Substitutions in a nanobody designed against a Bacillales cobalamin biosynthesis protein

The starting design was a 113-residue nanobody (VHH) aimed at a cobalamin biosynthesis protein from Bacillales, possibly a single domain of it. All structures and binding outcomes here were computed, not measured. Numbering is sequential along each chain and follows no antibody scheme.

Target: MTTWNLSETKHHVLICNGSSCMRKGGEEATQAFRDEITKLDLDSTIHTTRTRCNGRCKDACVAIVYPEGTWYKGLTPELSREIVQQHLVKGEIVEEAVIYQYENNSFTPPVNSKSIKGIEKPVKENV

Starting design: DVQLVESGGGLVQPGGSLRLSCAASESIYISKPMAWYRQGPGEQRELVAVISMRGYSLYADSVKGRFTISRDNAKNMVYLLMSNLRPEDTAVYYCNRAGRDPWGQGTQVTVSS

Folding the sequences together gives this model.
């Protein structure tokens, strides 16, 4: 069990390790993310967290980047390294892999995206 | 107290070359990624190149193949070798710890005939 000092963190990446994402190579994608961060000496500025399911399993494997709120789909080791290099170092979002961006006080798909819409959430019943 | 001192800028003709140098005051910065940024007139500061402790480097697309970032960890030095310079490369060049405050004064590079 470790309590990290996160004061120097510039990006927080949530990497889905839910069952569907792990079946689609989530462990390899997570390791590639972390290895690339270490290779670039960025461990103090980029923090990664393994999460359970994030509710986008048809887009597996997903990752979410803060503070921007960018959701990525279809993580492979290659895409993980590309996200570190382009987005986290160069500030250039990997557009073709985005499913949601945070804009105008909402998470929305990119313009011209063919993102899976997903199932509408049920209305809670009164008790 | 951290100090980064850029030098080596100047006036050069298109197609020419320059080598920029960055002297760091403390060795702790050689254990971190180092980068060169540039800022042209009226423009935002942009990343040019970054180099890790072990020499792994990334470049902006606009300079890839023409510029080379390197470091000498024993001397606390970072370098930028600029080749085949273009007018668009005119800017103040800054060495930095991957975008962290504080910034140095920079060194001016002017590419003009």
């Amino acid at each position: 069990m470790t309590t990290w000092n996160l004061s120097e963190t510039k990006h927080h990446v949530l990497i889905c390790n839910g069952s569907s994402c792990m079946r689609k190579g989530g462990e390899e994608a997570t390791q590639a993310f972390r290895d690339e961060i270490t290779k670039l000496d960025l461990d103090s500025t980029i923090h990664t967290t393994r999460t359970r399911c994030n509710g986008r399993c048809k887009d597996a494997c997903v990752a979410i980047v803060y503070p921007e709120g960018t959701w990525y789909k279809g993580l492979t080791p290659e895409l993980s390294r590309e996200i570190v290099q382009q987005h986290l170092v160069k500030g250039e979002i990997v557009e073709e892999a985005v499913i949601y961006q945070y804009e105008n006080n909402s998470f929305t798909p990119p313009v011209n995206s063919k993102s899976i819409k997903g199932i509408e959430k049920p209305v809670k019943e009164n008790v | 107290d951290v100090q980064l001192v850029e030098s080596g800028g100047g006036l050069v003709q298109p197609g020419g070359s320059l080598r920029l140098s960055c002297a760091a005051s403390e060795s702790i910065y050689i254990s971190k990624p180092m980068a060169w940024y540039r800022q042209g007139p009226g423009e935002q500061r942009e990343l040019v190149a970054v180099i890790s402790m072990r020499g792994y480097s990334l470049y902006a697309d606009s300079v890839k193949g023409r510029f080379t970032i390197s470091r000498d960890n024993a001397k606390n030095m970072v370098y930028l070798l600029m080749s085949n310079l273009r007018p668009e490369d005119t800017a103040v060049y800054y060495c930095n710890r991957a975008g962290r405050d504080p910034w140095g004064q920079g060194t001016q590079v002017t590419v003009s005939s």

The binder's CDR2 lay across a helical patch of the target, with Y56 and L58 against target L40 and Q85, and the Y59 backbone hydrogen-bonded to K90. Framework L47 rested on target V89. Binder P33 and M53 met the target's loop residue D41, while R100 in CDR3 formed a salt bridge with target E8. This design served as the current lead until a candidate outranked it.

The first candidate was Y56H+L58N. Y56 had hydrogen-bonded to target E36 and Q85 and lain against K39 and L40, while L58 had covered L40, Q85 and V89. The sequence containing both was predicted to bind far more loosely. It could not be placed reliably on the target, perhaps because smaller, more polar side chains covered the helical patch poorly.

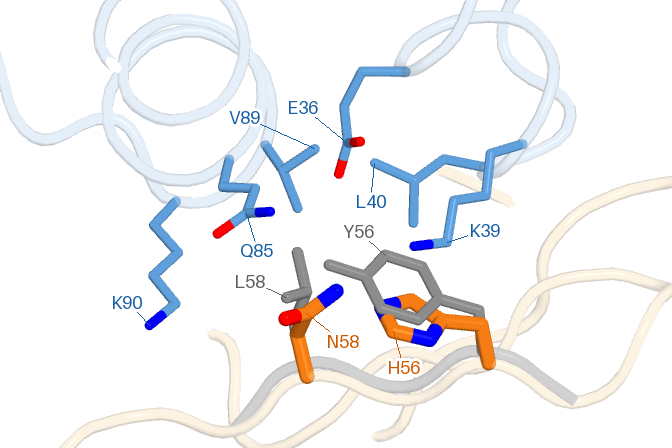
Y56H+L58N laid onto the earlier pose near L40 and Q85, with old side chains gray, new ones orange and target residues blue. Only one of the repeated predictions is pictured each time, with dashes for its possible hydrogen bonds; the text counts only contacts that most of the models share.

K32H+R100H replaced a CDR1 lysine that grazed target D41 and S44, and the arginine paired with E8. The binder's predicted hold was about unchanged, and the pair was not kept. H32 made no lasting contact, but H100 lay against E8 and K10 and hydrogen-bonded to T45. Binder R97 picked up a salt bridge to E8, which may have compensated.

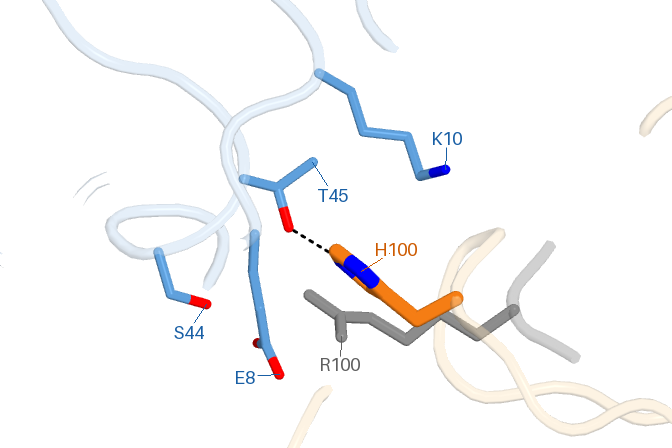
R100H beside target E8, K10, S44 and T45.

S52N+Y56K changed the same tyrosine along with S52, which had touched target L40 and hydrogen-bonded to the K39 backbone. The variant was expected to lose much of its affinity, and no dependable pose emerged. Lysine lacks the flat ring that had covered K39 and L40, though N52 could also have been responsible.

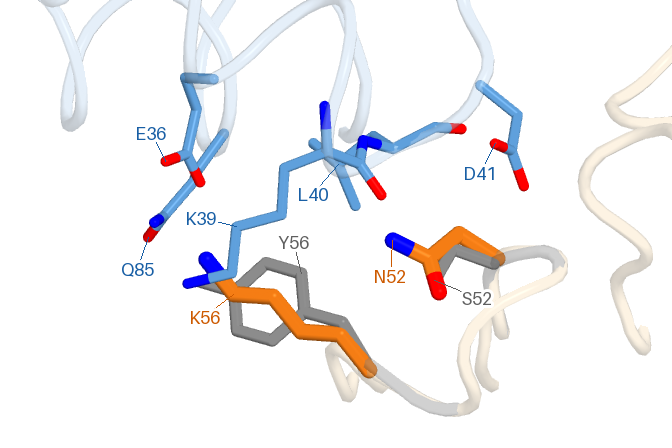
S52N+Y56K laid onto the earlier pose near target E36, K39, L40 and Q85.

A98L enlarged a CDR3 residue that only brushed target K10. It was predicted to favor binding and became the current lead. The L98 backbone hydrogen-bonded to K10, while binder R100 traded its E8 salt bridge for a bond to the E8 backbone and moved against the like-charged K10. Leucine may have reseated the loop, though these mixed changes did not fully explain the gain.

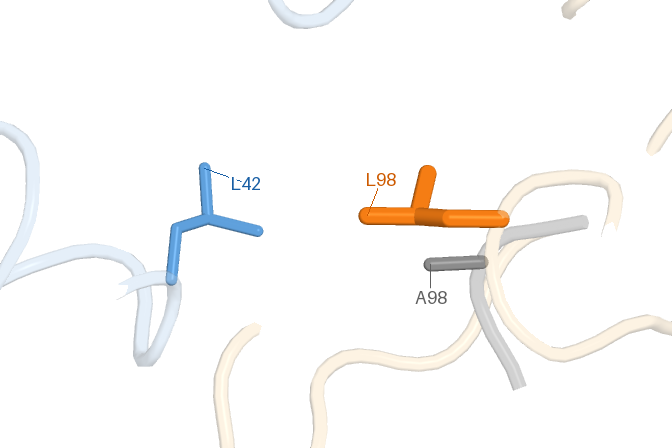
A98L beside target L42.

S31G+M53S altered two residues near target D41: S31 had skimmed it, and M53 had bonded to it through the backbone. With both in place, predicted binding rose, and the pair joined the current lead. G31 stayed at the margin, while S53 kept the backbone bond and added a side-chain hydrogen bond to D41. A hydroxyl suits a carboxylate, but neither substitution was tested alone.

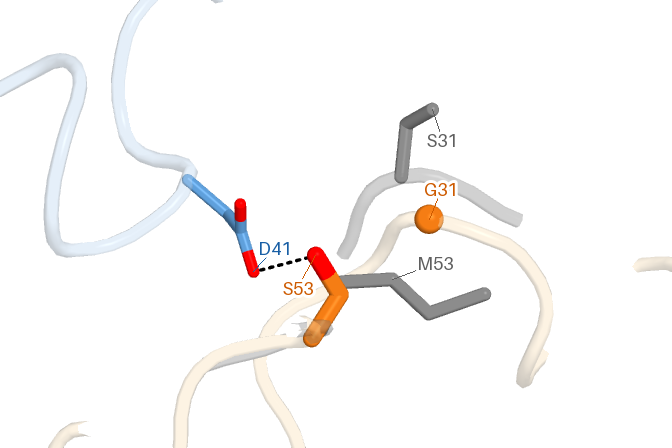
S31G+M53S around target D41.

G99L put a side chain where glycine had scarcely reached target K10. The sequence containing it was predicted to bind about as tightly, so the current lead stood. L99 rested on T45, and binder L98 settled against L42 and V89. Binder D61 lost a salt bridge to K90, possibly offsetting the added packing.

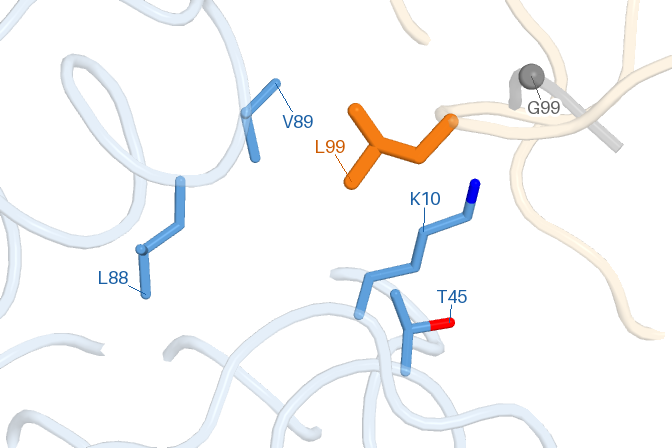
G99L among target K10, T45, L88 and V89.

G99L+R100F combined that substitution with replacement of the arginine, which in the current lead lay against target E8 and K10, bridged to E8 and hydrogen-bonded to T45. The modelled hold loosened, and the candidate was dropped. L99 again met T45, but F100 found no stable partner and R97 lost its E8 salt bridge. Since G99L alone had been neutral, the phenylalanine was the likely cause.

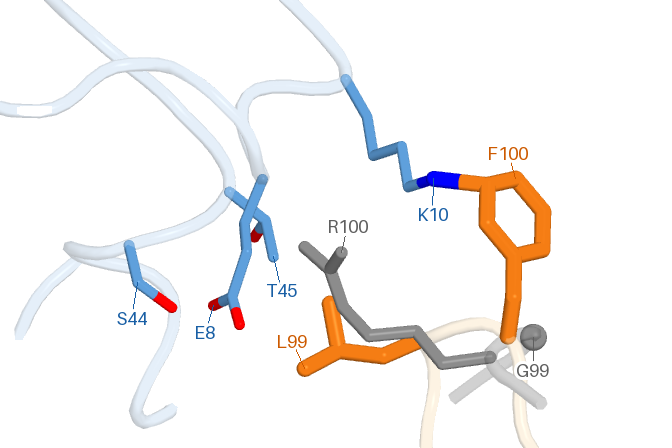
G99L+R100F near target E8, K10, S44 and T45.

P33A+G99L changed the same glycine along with the CDR1 proline that rested on target D41. The variant was predicted to gain affinity and became the current lead. A33 still touched D41 and now hydrogen-bonded to it through the backbone, plausibly because alanine has the amide hydrogen that proline lacks. L99 covered L42 and T45, L98 covered L42 and V89, and R97 bonded to S44, although S52 drew back from K39 and L40. Comparison with G99L alone pointed to P33A, by itself or in concert with the leucine.

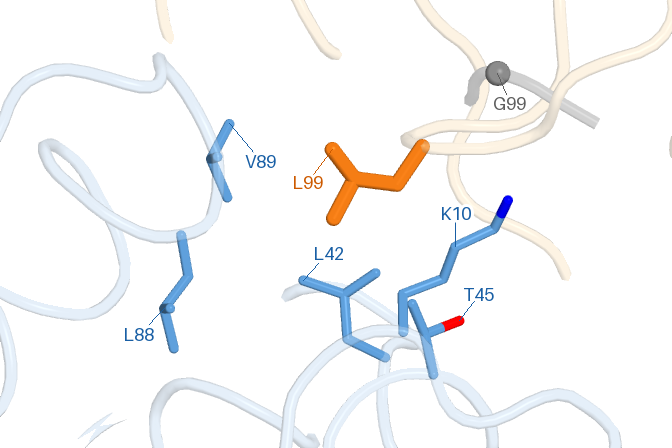
G99L beside target L42, T45 and V89.

L99N+R100H replaced the leucine on target L42 and T45 and the arginine bonded to E8 and T45. The pair was computed to be strongly unfavorable. N99 made only glancing contact, H100 disengaged, and binder D101 lost a salt bridge to K10. Histidine had been tolerated earlier, so the polar N99 or the changed loop setting may have mattered.

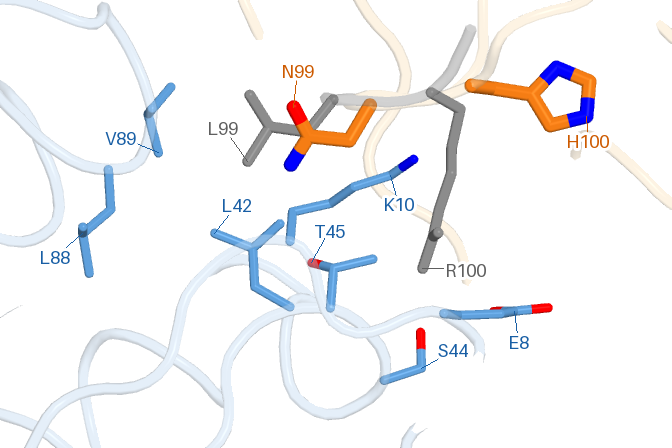
L99N+R100H near target E8, K10, L42 and T45.

R100F alone changed that same partner of target E8 and T45. With it in place, predicted binding fell. F100 held on to nothing, and binder R97 lost its bond to S44. A nonpolar ring apparently could not stand in for a hydrogen-bonding side chain at this polar edge.

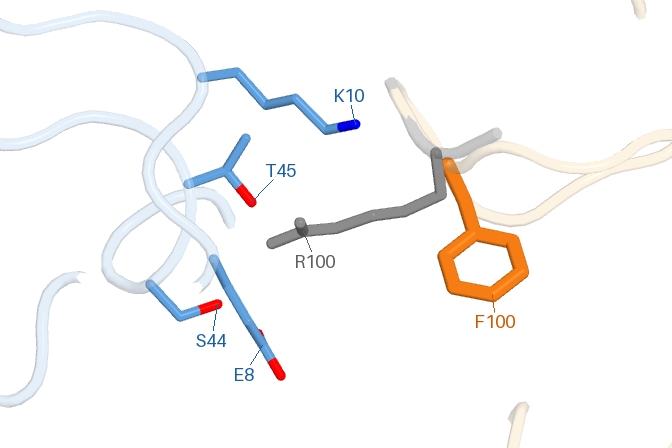
R100F near target E8, K10, S44 and T45.

R97N+R100Y replaced both arginines that bridged to target E8, with R97 also bonding to S44 and R100 to T45. This sequence was predicted to bind much more loosely. Neither new residue stayed in contact, and the binder's CDR3 leucines lost some packing on V89 and L42. Leaving E8 without a positive partner probably unsettled the loop.

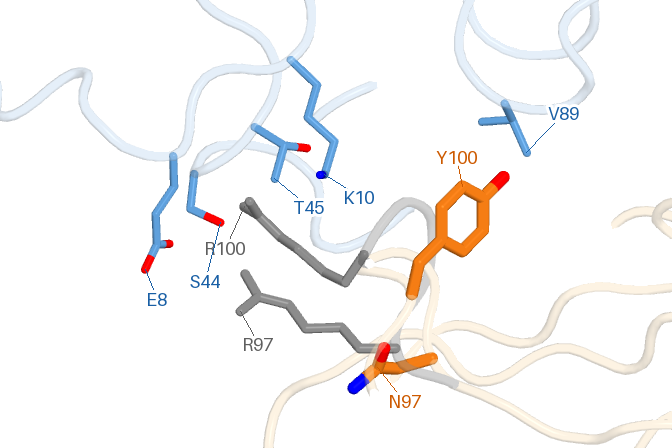
R97N+R100Y near target E8, S44 and T45.

K32N changed a residue at the fringe of target D41. The predicted hold was essentially unchanged, and the current lead stayed. N32 was just as peripheral. Binder R97 lost its links to E8 and S44 at no evident cost, suggesting that they were dispensable while R100 stayed engaged.

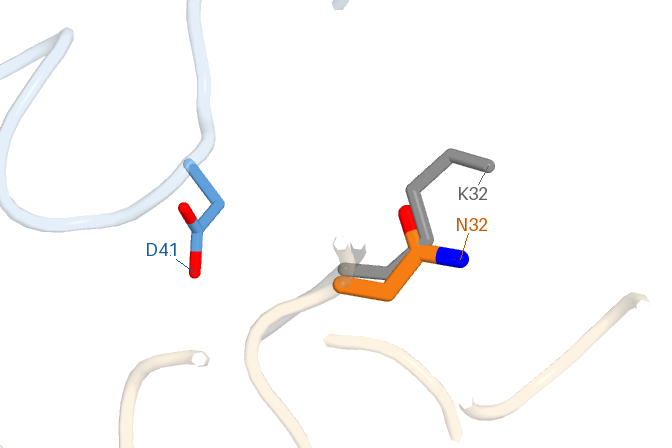
K32N beside target D41.

I30S replaced a CDR1 residue with no persistent target contact. The variant was expected to keep about the same affinity and was not adopted. S30 also stayed clear of the target, which probably explained the indifference.

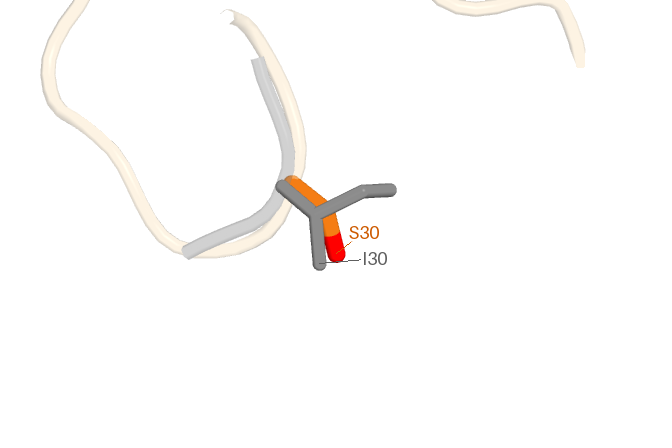
I30S, with no target residue close enough to draw.

A33E+S53N changed the two residues hydrogen-bonded to target D41. The combination was predicted to be highly unfavorable, and the binder had no trustworthy placement. Glutamate beside aspartate would be expected to repel, and N53 may have added a poor fit.

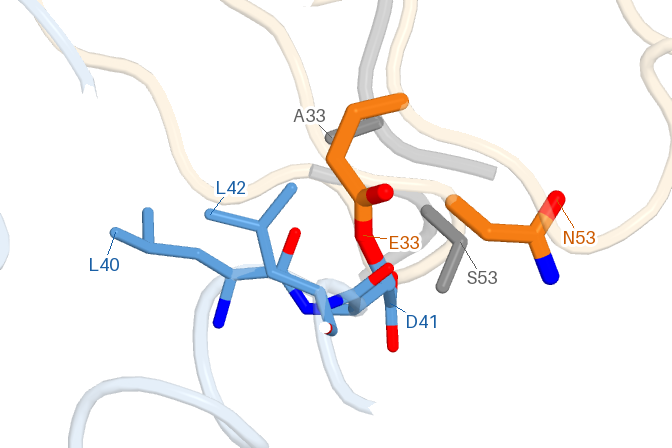
A33E+S53N laid onto the earlier pose near target L40, D41 and L42.

S53G+L98I altered the serine bonded to target D41 and the leucine spanning L42 and V89. With these in place, computed binding fell sharply. G53 kept only the backbone bond, I98 reached L42 but not V89, and binder A33 came away from D41. Weakening both regions at once may have accounted for the size of the loss.

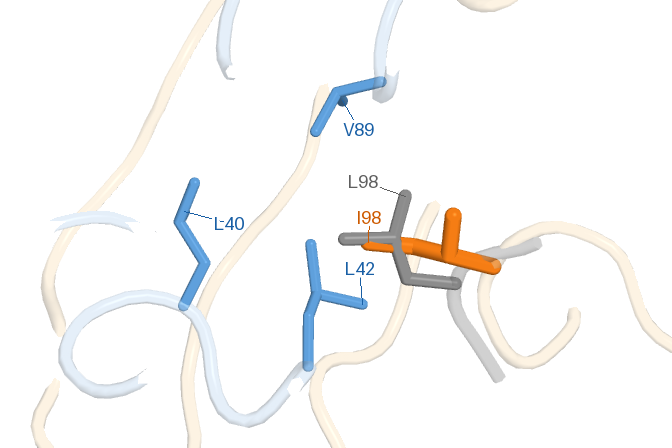
L98I beside target L40, L42 and V89.

R97K+L99Y replaced the arginine linked to target E8 and S44 and the leucine on L42 and T45. The sequence was predicted to bind far more loosely. K97 disengaged despite keeping the charge. Y99 left L42, lying against K10 and T45 and hydrogen-bonding to the L88 backbone, while binder A33 lost D41. The larger ring may have displaced the binder, though its share was not isolated.

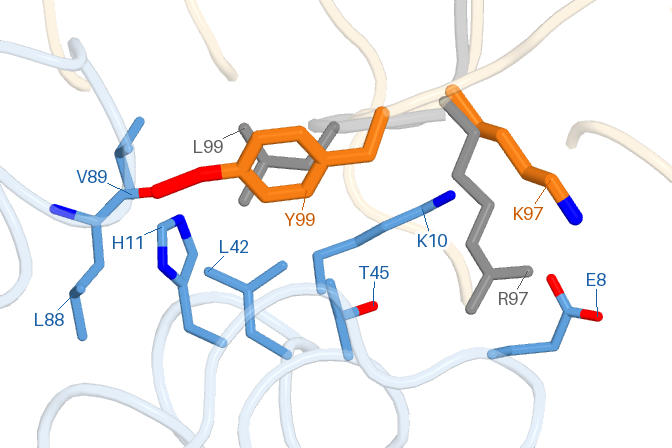
R97K+L99Y among target E8, K10, L42, T45 and L88.

V50L lengthened a CDR2 residue in light contact with target L40 and V89. The modelled hold loosened. L50 and binder L58 gained packing on V89, but A33 lost D41 and R97 lost S44. The extra bulk seemed to tip the binder toward the helices at the expense of the loop contacts.

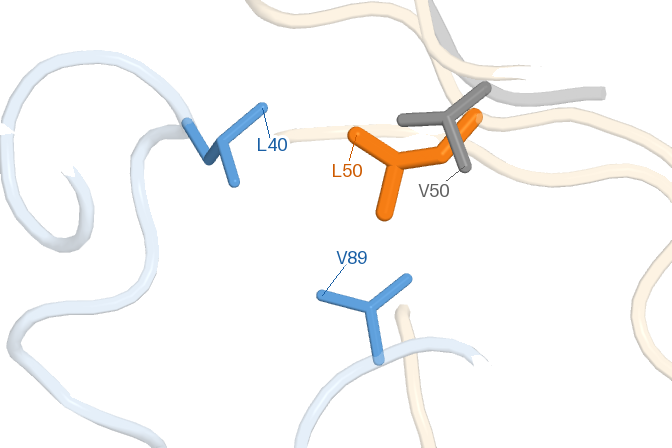
V50L beside target L40 and V89.

S52D+D101Y changed a serine lying loosely by target K39, L40 and D41, and the aspartate bridged to K10. The variant was predicted to lose a great deal of affinity and yielded no reliable pose. A negative charge near D41, the lost K10 partner, or both could have been responsible.

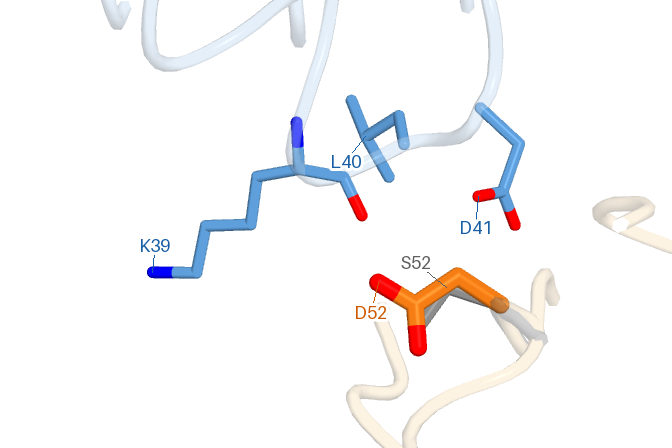
S52D laid onto the earlier pose near target K39, L40 and D41.

L98V shortened the side chain that spanned target L42 and V89. It was predicted to be unfavorable. V98 touched only L42, and binder L99 slipped off that residue. Like isoleucine, valine branches next to the backbone, and neither seemed to have the shape to reach V89.

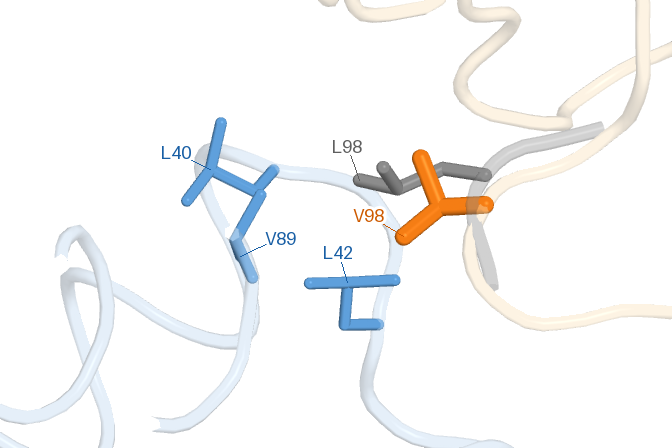
L98V beside target L40, L42 and V89.

The best design overall was the lead established by P33A+G99L, carrying S31G, P33A, M53S, A98L and G99L. It was predicted to bind far better than the start, with moderate confidence in its interface.

Final design: DVQLVESGGGLVQPGGSLRLSCAASESIYIGKAMAWYRQGPGEQRELVAVISSRGYSLYADSVKGRFTISRDNAKNMVYLLMSNLRPEDTAVYYCNRLLRDPWGQGTQVTVSS

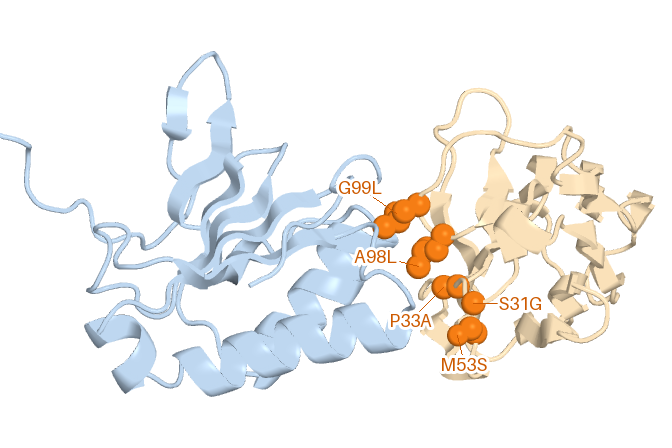
The final complex, with the target pale blue, the binder pale orange and side chains that differ from the start as orange spheres.

The predictions favored a binder that engaged the target's helices and neighboring loops together. On the helical patch around target L40 and Q85, they supported keeping binder Y56 and L58, although these were only changed in pairs. Target D41 was best met by small, uncharged hydrogen-bond donors: the alanine backbone at binder position 33 and serine at 53. Target L42, V89 and T45 suited leucines at 98 and 99, the latter helping only alongside A33. At the polar edge formed by target E8, K10, S44 and T45, the favored design kept arginines at 97 and 100 and aspartate at 101. Binder positions 30 and 32 tolerated the changes tried. The predictions argued against acidic residues near D41, extra bulk at 50, valine or isoleucine at 98, and phenylalanine or tyrosine at 100.